The target is a DUF3168 domain-containing protein.

Target sequence: MTVREELYNAIKRHLSDIPMIKHIDLWNHNVEFIEQETAWGRPAVFIEFAPIQWNPVVHGLEYRGAVTVNLHVVTDWTAESNVEQFQLLHRIHRVLANMEGGTFGEFDLAASATNHNHEEIVENIETYTCVGIRSLDK

Starting minibinder sequence: SEELREEYRQAKEYFYNAFKDVMERAAERNGGDFDPNEEEKAELAKISEALERTKAYFKKAFAAQ

Nothing here has been measured at the bench: the structures and all effects on binding are computed predictions.

The first mutant alters the binder by Tyr16Met and Phe19Met, both in helix 1, and its predicted grip on the target loosens. Tyr16 lies against target Gln85, Phe86, Thr114, His116 and Val122, and hydrogen-bonds to Thr114 and Asn124. Met16 keeps much of that packing and reaches target Trp77, but loses the hydrogen bonds, while Met19 meets target Asn82 and Val83 just as Phe19 does. New hydrogen bonds elsewhere, to target Gln87 and Ala79, do not compensate. I suspect the missing tyrosine, though the pair cannot be separated. The starting design remains the current lead.

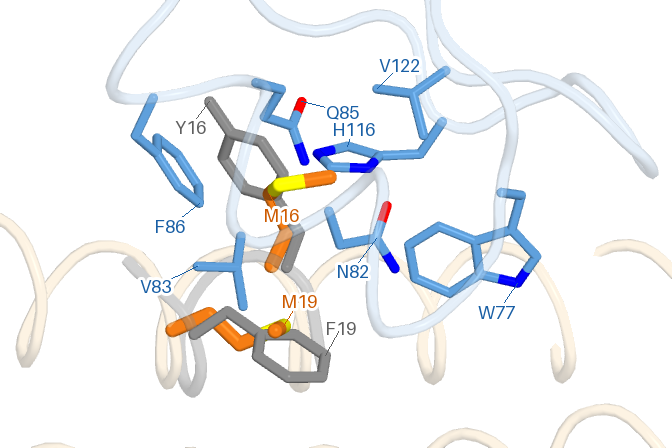
Tyr16Met and Phe19Met among target Trp77, Asn82, Val83, Phe86 and His116, with old side chains gray, new ones orange and target residues blue. Each close-up shows one of several predicted models, with close polar atoms joined by dashes; the text follows the consensus of the predictions, so the two can differ.

Next to the current lead, the Arg9Asp mutant is predicted to bind worse. Arg9 extends from helix 1 to rest on His116 and Asn117 in a target loop, which the short aspartate only grazes. Lost reach is a plausible cause, and a negative charge may also be unwelcome near target Glu119.

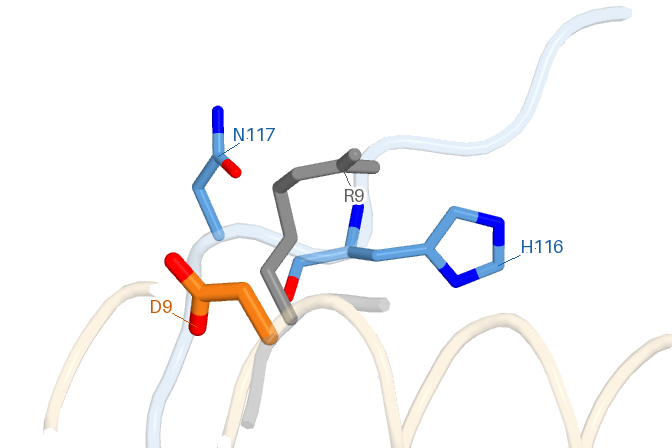
Arg9Asp beside target His116 and Asn117.

According to the prediction, the Glu49Ala mutant binds much as the current lead does. Neither side chain makes a lasting contact with the target from this spot on helix 2, so removing the carboxylate presumably costs the interface nothing. The replacement is not kept.

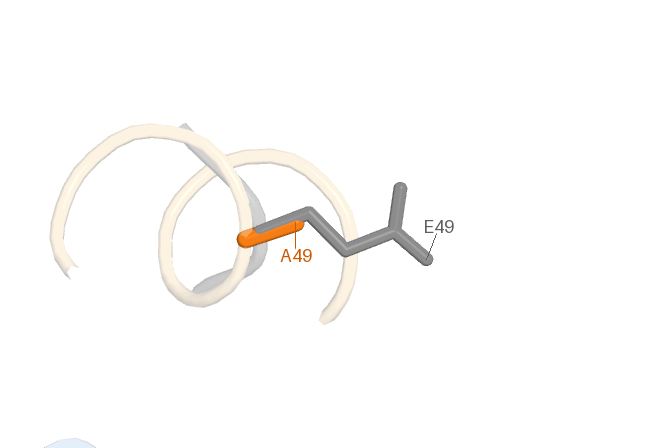
Glu49Ala, with no target residue near enough to draw.

Against the current lead, Glu13His likely loses on predicted binding. Glu13, in helix 1, sits against target His116, and so does the new histidine, so the contacts alone do not explain the drop. A carboxylate may simply be a better partner for that imidazole than another imidazole is.

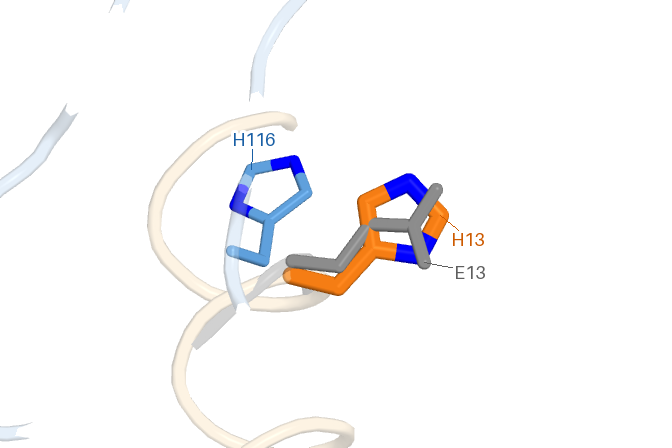
Glu13His next to target His116.

The Phe19Leu mutant's modelled grip is about as tight as before. Leucine retains the ring's contacts with target Asn82 and Val83 and adds Trp77 and Phe86. Binder Ser48 and Glu52 gain hydrogen bonds to target Asn82 and the Ala79 backbone, respectively, while binder Tyr8 loses its bond to Trp77. The rearrangement brings no net benefit, and Phe19 stays.

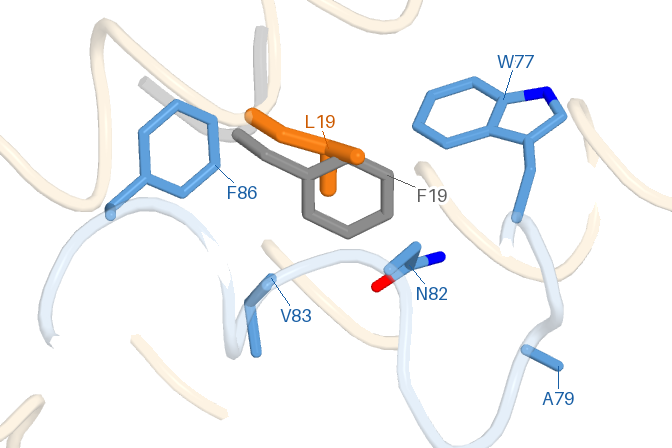
Phe19Leu among target Trp77, Ala79, Asn82, Val83 and Phe86.

Altering helix 1 by Tyr8Phe and Arg9Gln loosens the binder's predicted hold. Without the hydroxyl, Phe8 cannot hydrogen-bond to target Trp77, although it touches that residue and Glu119. Gln9 stays on target His116 and trades packing against Asn117 for a hydrogen bond. Binder Tyr16 also loses its bond to target Asn124. Either replacement could be responsible, and neither is carried forward.

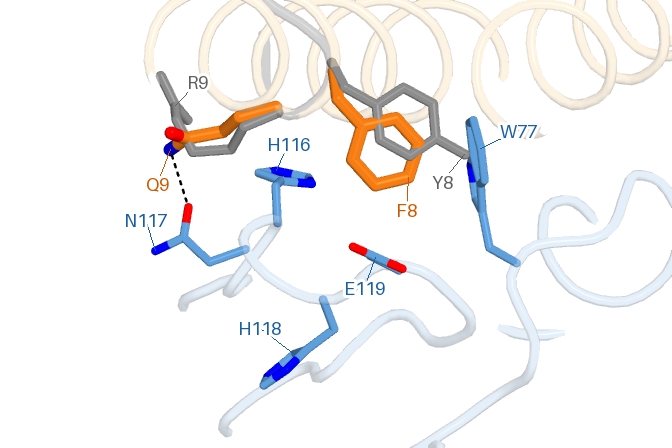
Tyr8Phe and Arg9Gln with target Trp77 and His116 through Glu119.

Compared with the current lead, the mutant carrying Ser48Tyr and Glu52Tyr is predicted to bind far worse. The original residues, a turn apart on helix 2, only brush target Ala79. With the tyrosines, the binder cannot be placed reliably on the target, so there are no new contacts to trust. My guess is that the two large rings together do not fit.

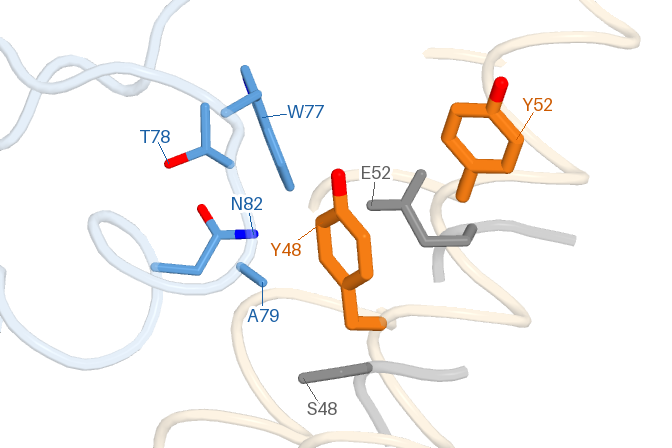
Ser48Tyr and Glu52Tyr with target Trp77, Thr78, Ala79 and Asn82.

The prediction has the Ser48Ile mutant binding about as well as the current lead. Isoleucine turns serine's glancing approach to target Ala79 into real packing. There is evidently room for a medium-sized hydrophobe, but the small added contact earns nothing, and serine is retained.

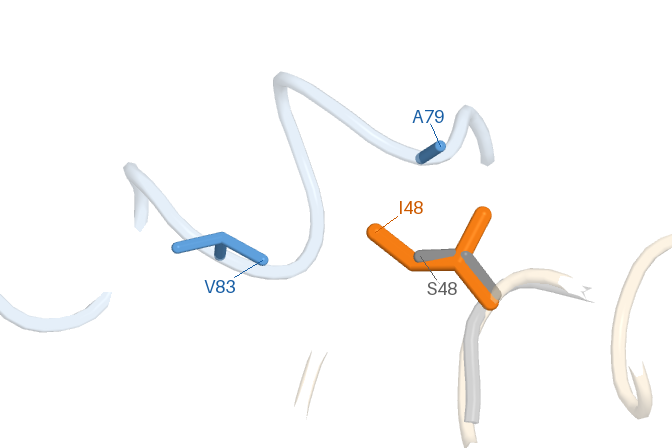
Ser48Ile near target Ala79 and Val83.

Against the current lead, Tyr8Arg with Phe15Tyr likely wins on predicted binding. Arg8 gives up tyrosine's hydrogen bond to target Trp77 but lies along that indole and Glu119, a setting that suits a long, positively charged side chain. Further along helix 1, Phe15 touches Trp77, whereas Tyr15 has no persistent target contact. Binder Tyr16 again loses its bond to target Asn124, so that bond appears dispensable. The arginine is the more tempting explanation, but nothing isolates it. This double mutant becomes the current lead.

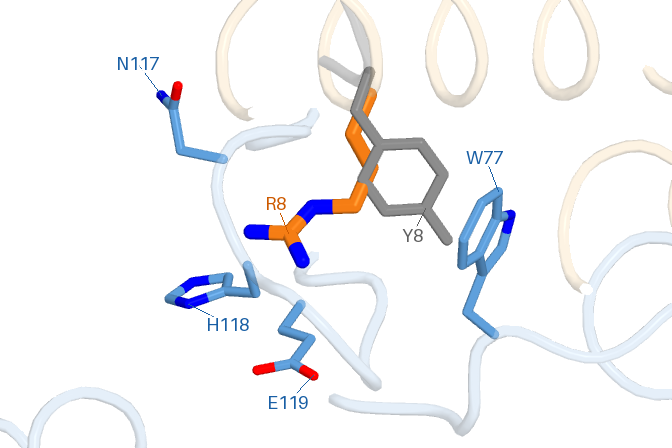
Tyr8Arg with target Trp77, Asn117, His118 and Glu119.

The Glu52Ile mutant's computed grip is neither appreciably tighter nor looser than before. Glu52 only skims target Ala79 from helix 2, and isoleucine settles against nothing on the target. With so little contact to lose, exchanging a charge for a branched hydrocarbon seems to matter little here, and the glutamate remains.

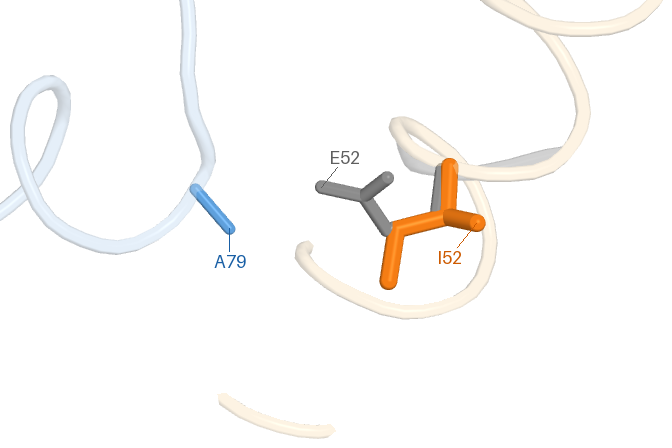
Glu52Ile near target Ala79.

Changing the binder by Glu13Arg weakens its predicted hold on the target. Arginine leans on target His116 just as glutamate does. Since histidine and arginine both preserve the contact and both do worse, I infer that the negative charge matters, either to the target or to the binder's own nearby basic residues. Glu13 stays.

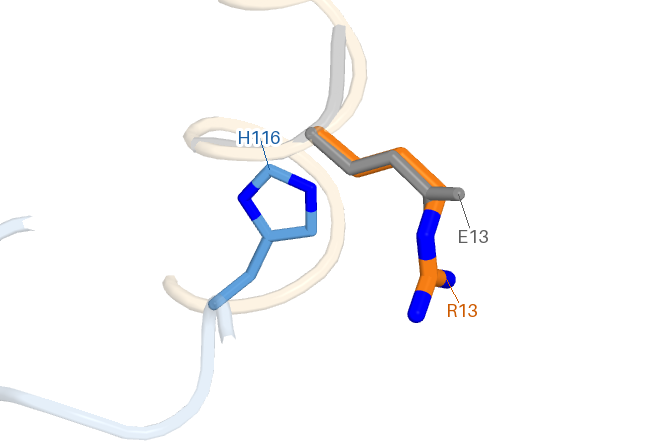
Glu13Arg beside target His116.

Set beside the current lead, the Leu51Phe mutant is expected to bind better. In the current lead, Leu51 reaches from helix 2 to target Trp77 and Ala79. Phenylalanine keeps both and adds the intervening Thr78, and the hydrogen bond from binder Tyr16 to target Asn124 returns. The broad, flat ring probably covers this stretch, where a target loop runs into a helix, more completely than leucine can. Phe51 joins Arg8 and Tyr15 in the current lead.

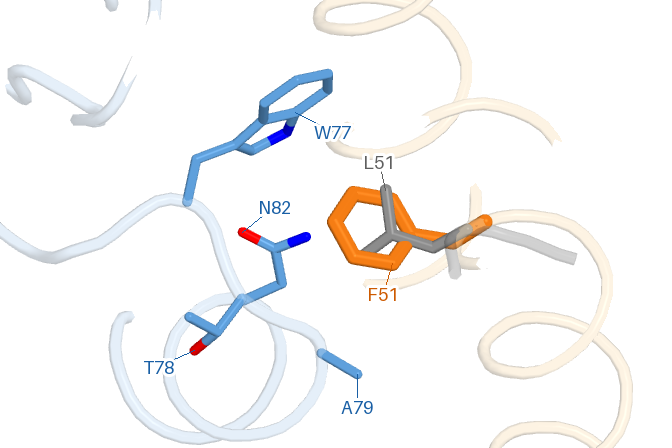
Leu51Phe with target Trp77, Thr78, Ala79 and Asn82.

According to the prediction, the mutant with Phe19Asp and Glu52Phe binds about the same as the current lead. Where Phe19 rests firmly on target Asn82 and Val83, Asp19 makes only faint contact with them and with Phe86. Meanwhile Phe52 settles onto target Ala79, which glutamate hardly reaches. A gain on helix 2 may offset a loss on helix 1, or both effects may be small. Neither replacement is adopted.

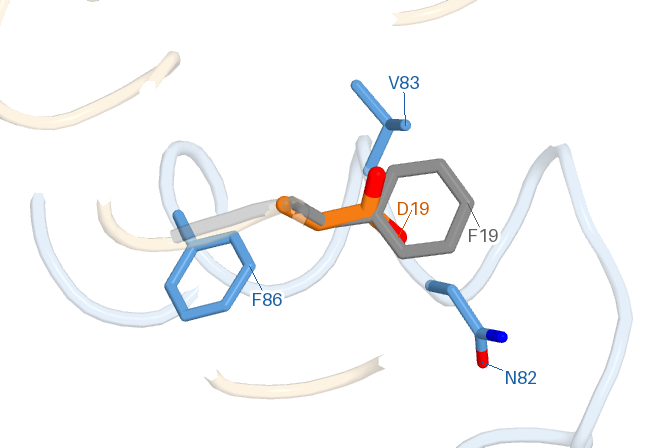
Phe19Asp with target Asn82, Val83 and Phe86.

Matched against the current lead, Phe19Tyr likely comes out ahead on predicted binding. Tyrosine preserves the packing on target Asn82 and Val83 and extends it to Phe86, one turn along the same target helix. No hydrogen bond to the target appears for the new hydroxyl. Leucine also reaches Phe86, without benefit in the starting design, so that contact is probably not the whole explanation. Perhaps an aromatic ring with a polar tip suits this partly polar, partly hydrophobic surface. Tyr19 is carried into the current lead.

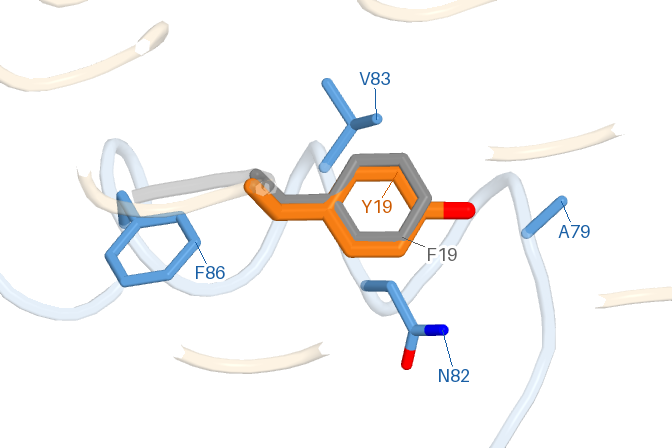
Phe19Tyr among target Ala79, Asn82, Val83 and Phe86.

The Arg9Tyr mutant's modelled grip is essentially unchanged. The tyrosine ring lies on target His116 and Asn117, the same pair that arginine covers. A neutral residue can thus stand in, which suggests that the positive charge is not essential at this position. The current lead keeps Arg9.

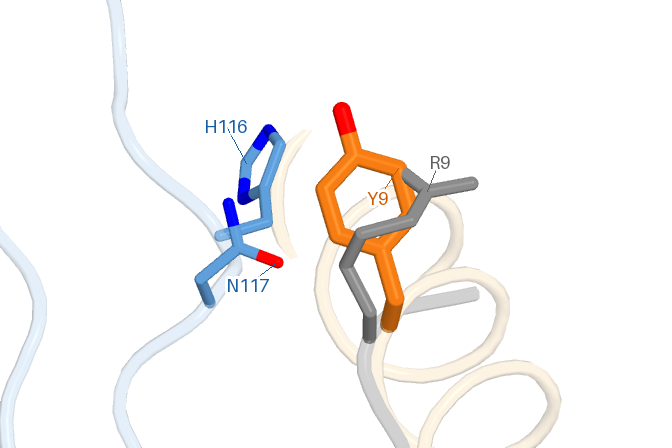
Arg9Tyr beside target His116 and Asn117.

Altering the binder by Arg9Leu leaves its predicted hold about where it was. Leucine also maintains arginine's contacts with target His116 and Asn117, and binder Met23 picks up target Gln87. Taken with the tyrosine and aspartate results, this suggests that the position mainly needs enough nonpolar surface to lie against the loop. Leucine offers no advantage and is not kept.

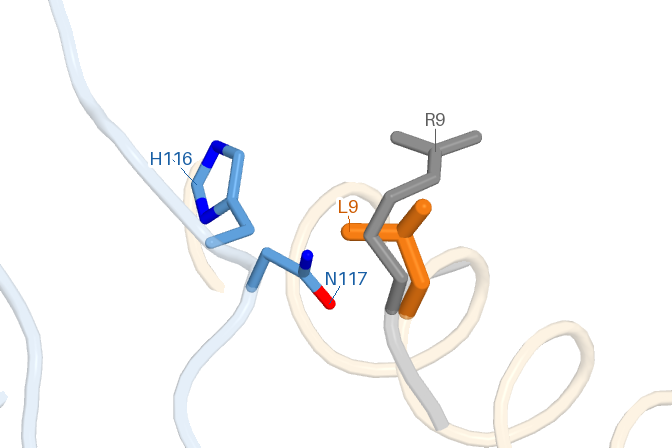
Arg9Leu beside target His116 and Asn117.

Next to the current lead, the Gly32His mutant is predicted to bind about equally well. Gly32, in the loop between the binder's helices, hydrogen-bonds through its backbone to target His90. Histidine packs against that residue instead. One modest interaction seems to substitute for another, and glycine stays.

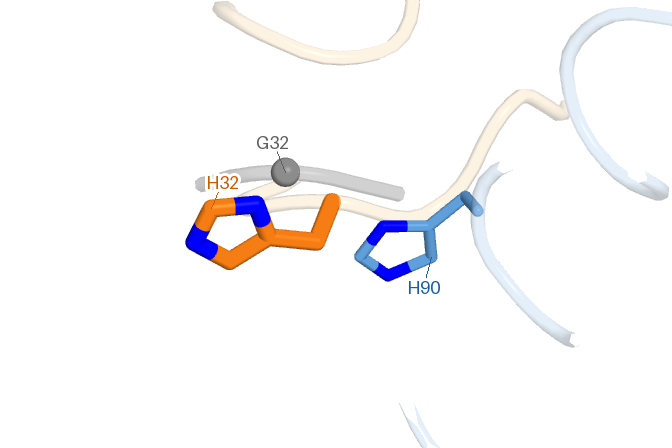
Gly32His next to target His90.

Against the current lead, Leu44Ile likely ties on predicted binding. Leu44, in helix 2, sits on target Val83, while isoleucine, which branches closer to the backbone, only just reaches it. Thinning this contact has no clear cost, so I take it to be a minor one. The replacement is not taken up.

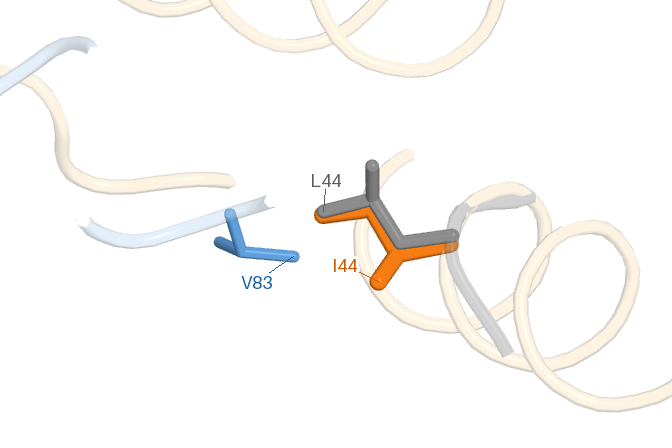
Leu44Ile near target Val83.

The best design overall is therefore the one carrying Tyr8Arg, Phe15Tyr, Phe19Tyr and Leu51Phe. It is predicted to bind far better than the starting design, and its interface is modelled with confidence.

Final sequence: SEELREERRQAKEYYYNAYKDVMERAAERNGGDFDPNEEEKAELAKISEAFERTKAYFKKAFAAQ

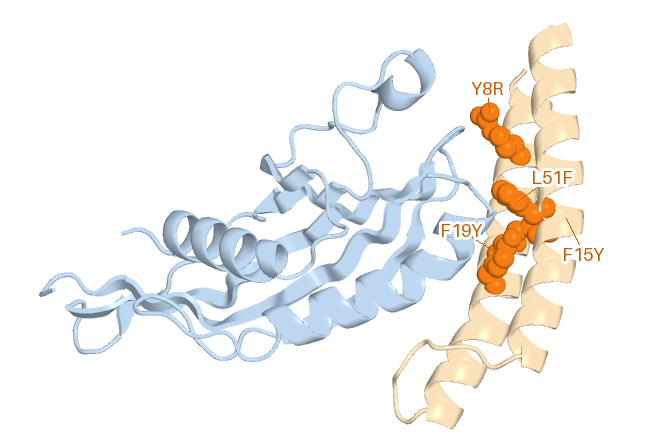
The whole final complex, with the target pale blue, the binder pale orange and the side chains that differ from the start as orange spheres.

The predictions favor a binder that surrounds target Trp77 from both helices. From helix 2, they prefer phenylalanine to leucine at position 51, alongside Lys55, which hydrogen-bonds to the Trp77 backbone. From helix 1, Lys12 lies against Trp77 and bonds to the backbone of target His118 and Ile121, while Arg8 touches Trp77 and, in the final model, forms a salt bridge with target Glu119. Arg8 is supported only in combination with Tyr15, and the two lysines are never varied.

Around target Val83 and Phe86, the predictions favor aromatic and hydrophobic side chains. Tyrosine does best among the residues tried at binder position 19, and Tyr16, with its hydrogen bond to target Thr114, looks worth preserving. Binder Lys20, Met23 and Phe34 complete the cover over Phe86, though their importance is untested. Facing target His116, the preference is for glutamate at position 13 and a side chain with some bulk at position 9, where arginine, tyrosine and leucine serve alike.

The replacements tried singly at binder positions 32, 44, 48, 49 and 52 make little predicted difference. What the predictions disfavor is aspartate at 9, histidine or arginine at 13, the pairs Met16 with Met19 and Phe8 with Gln9, and above all tyrosines at both 48 and 52.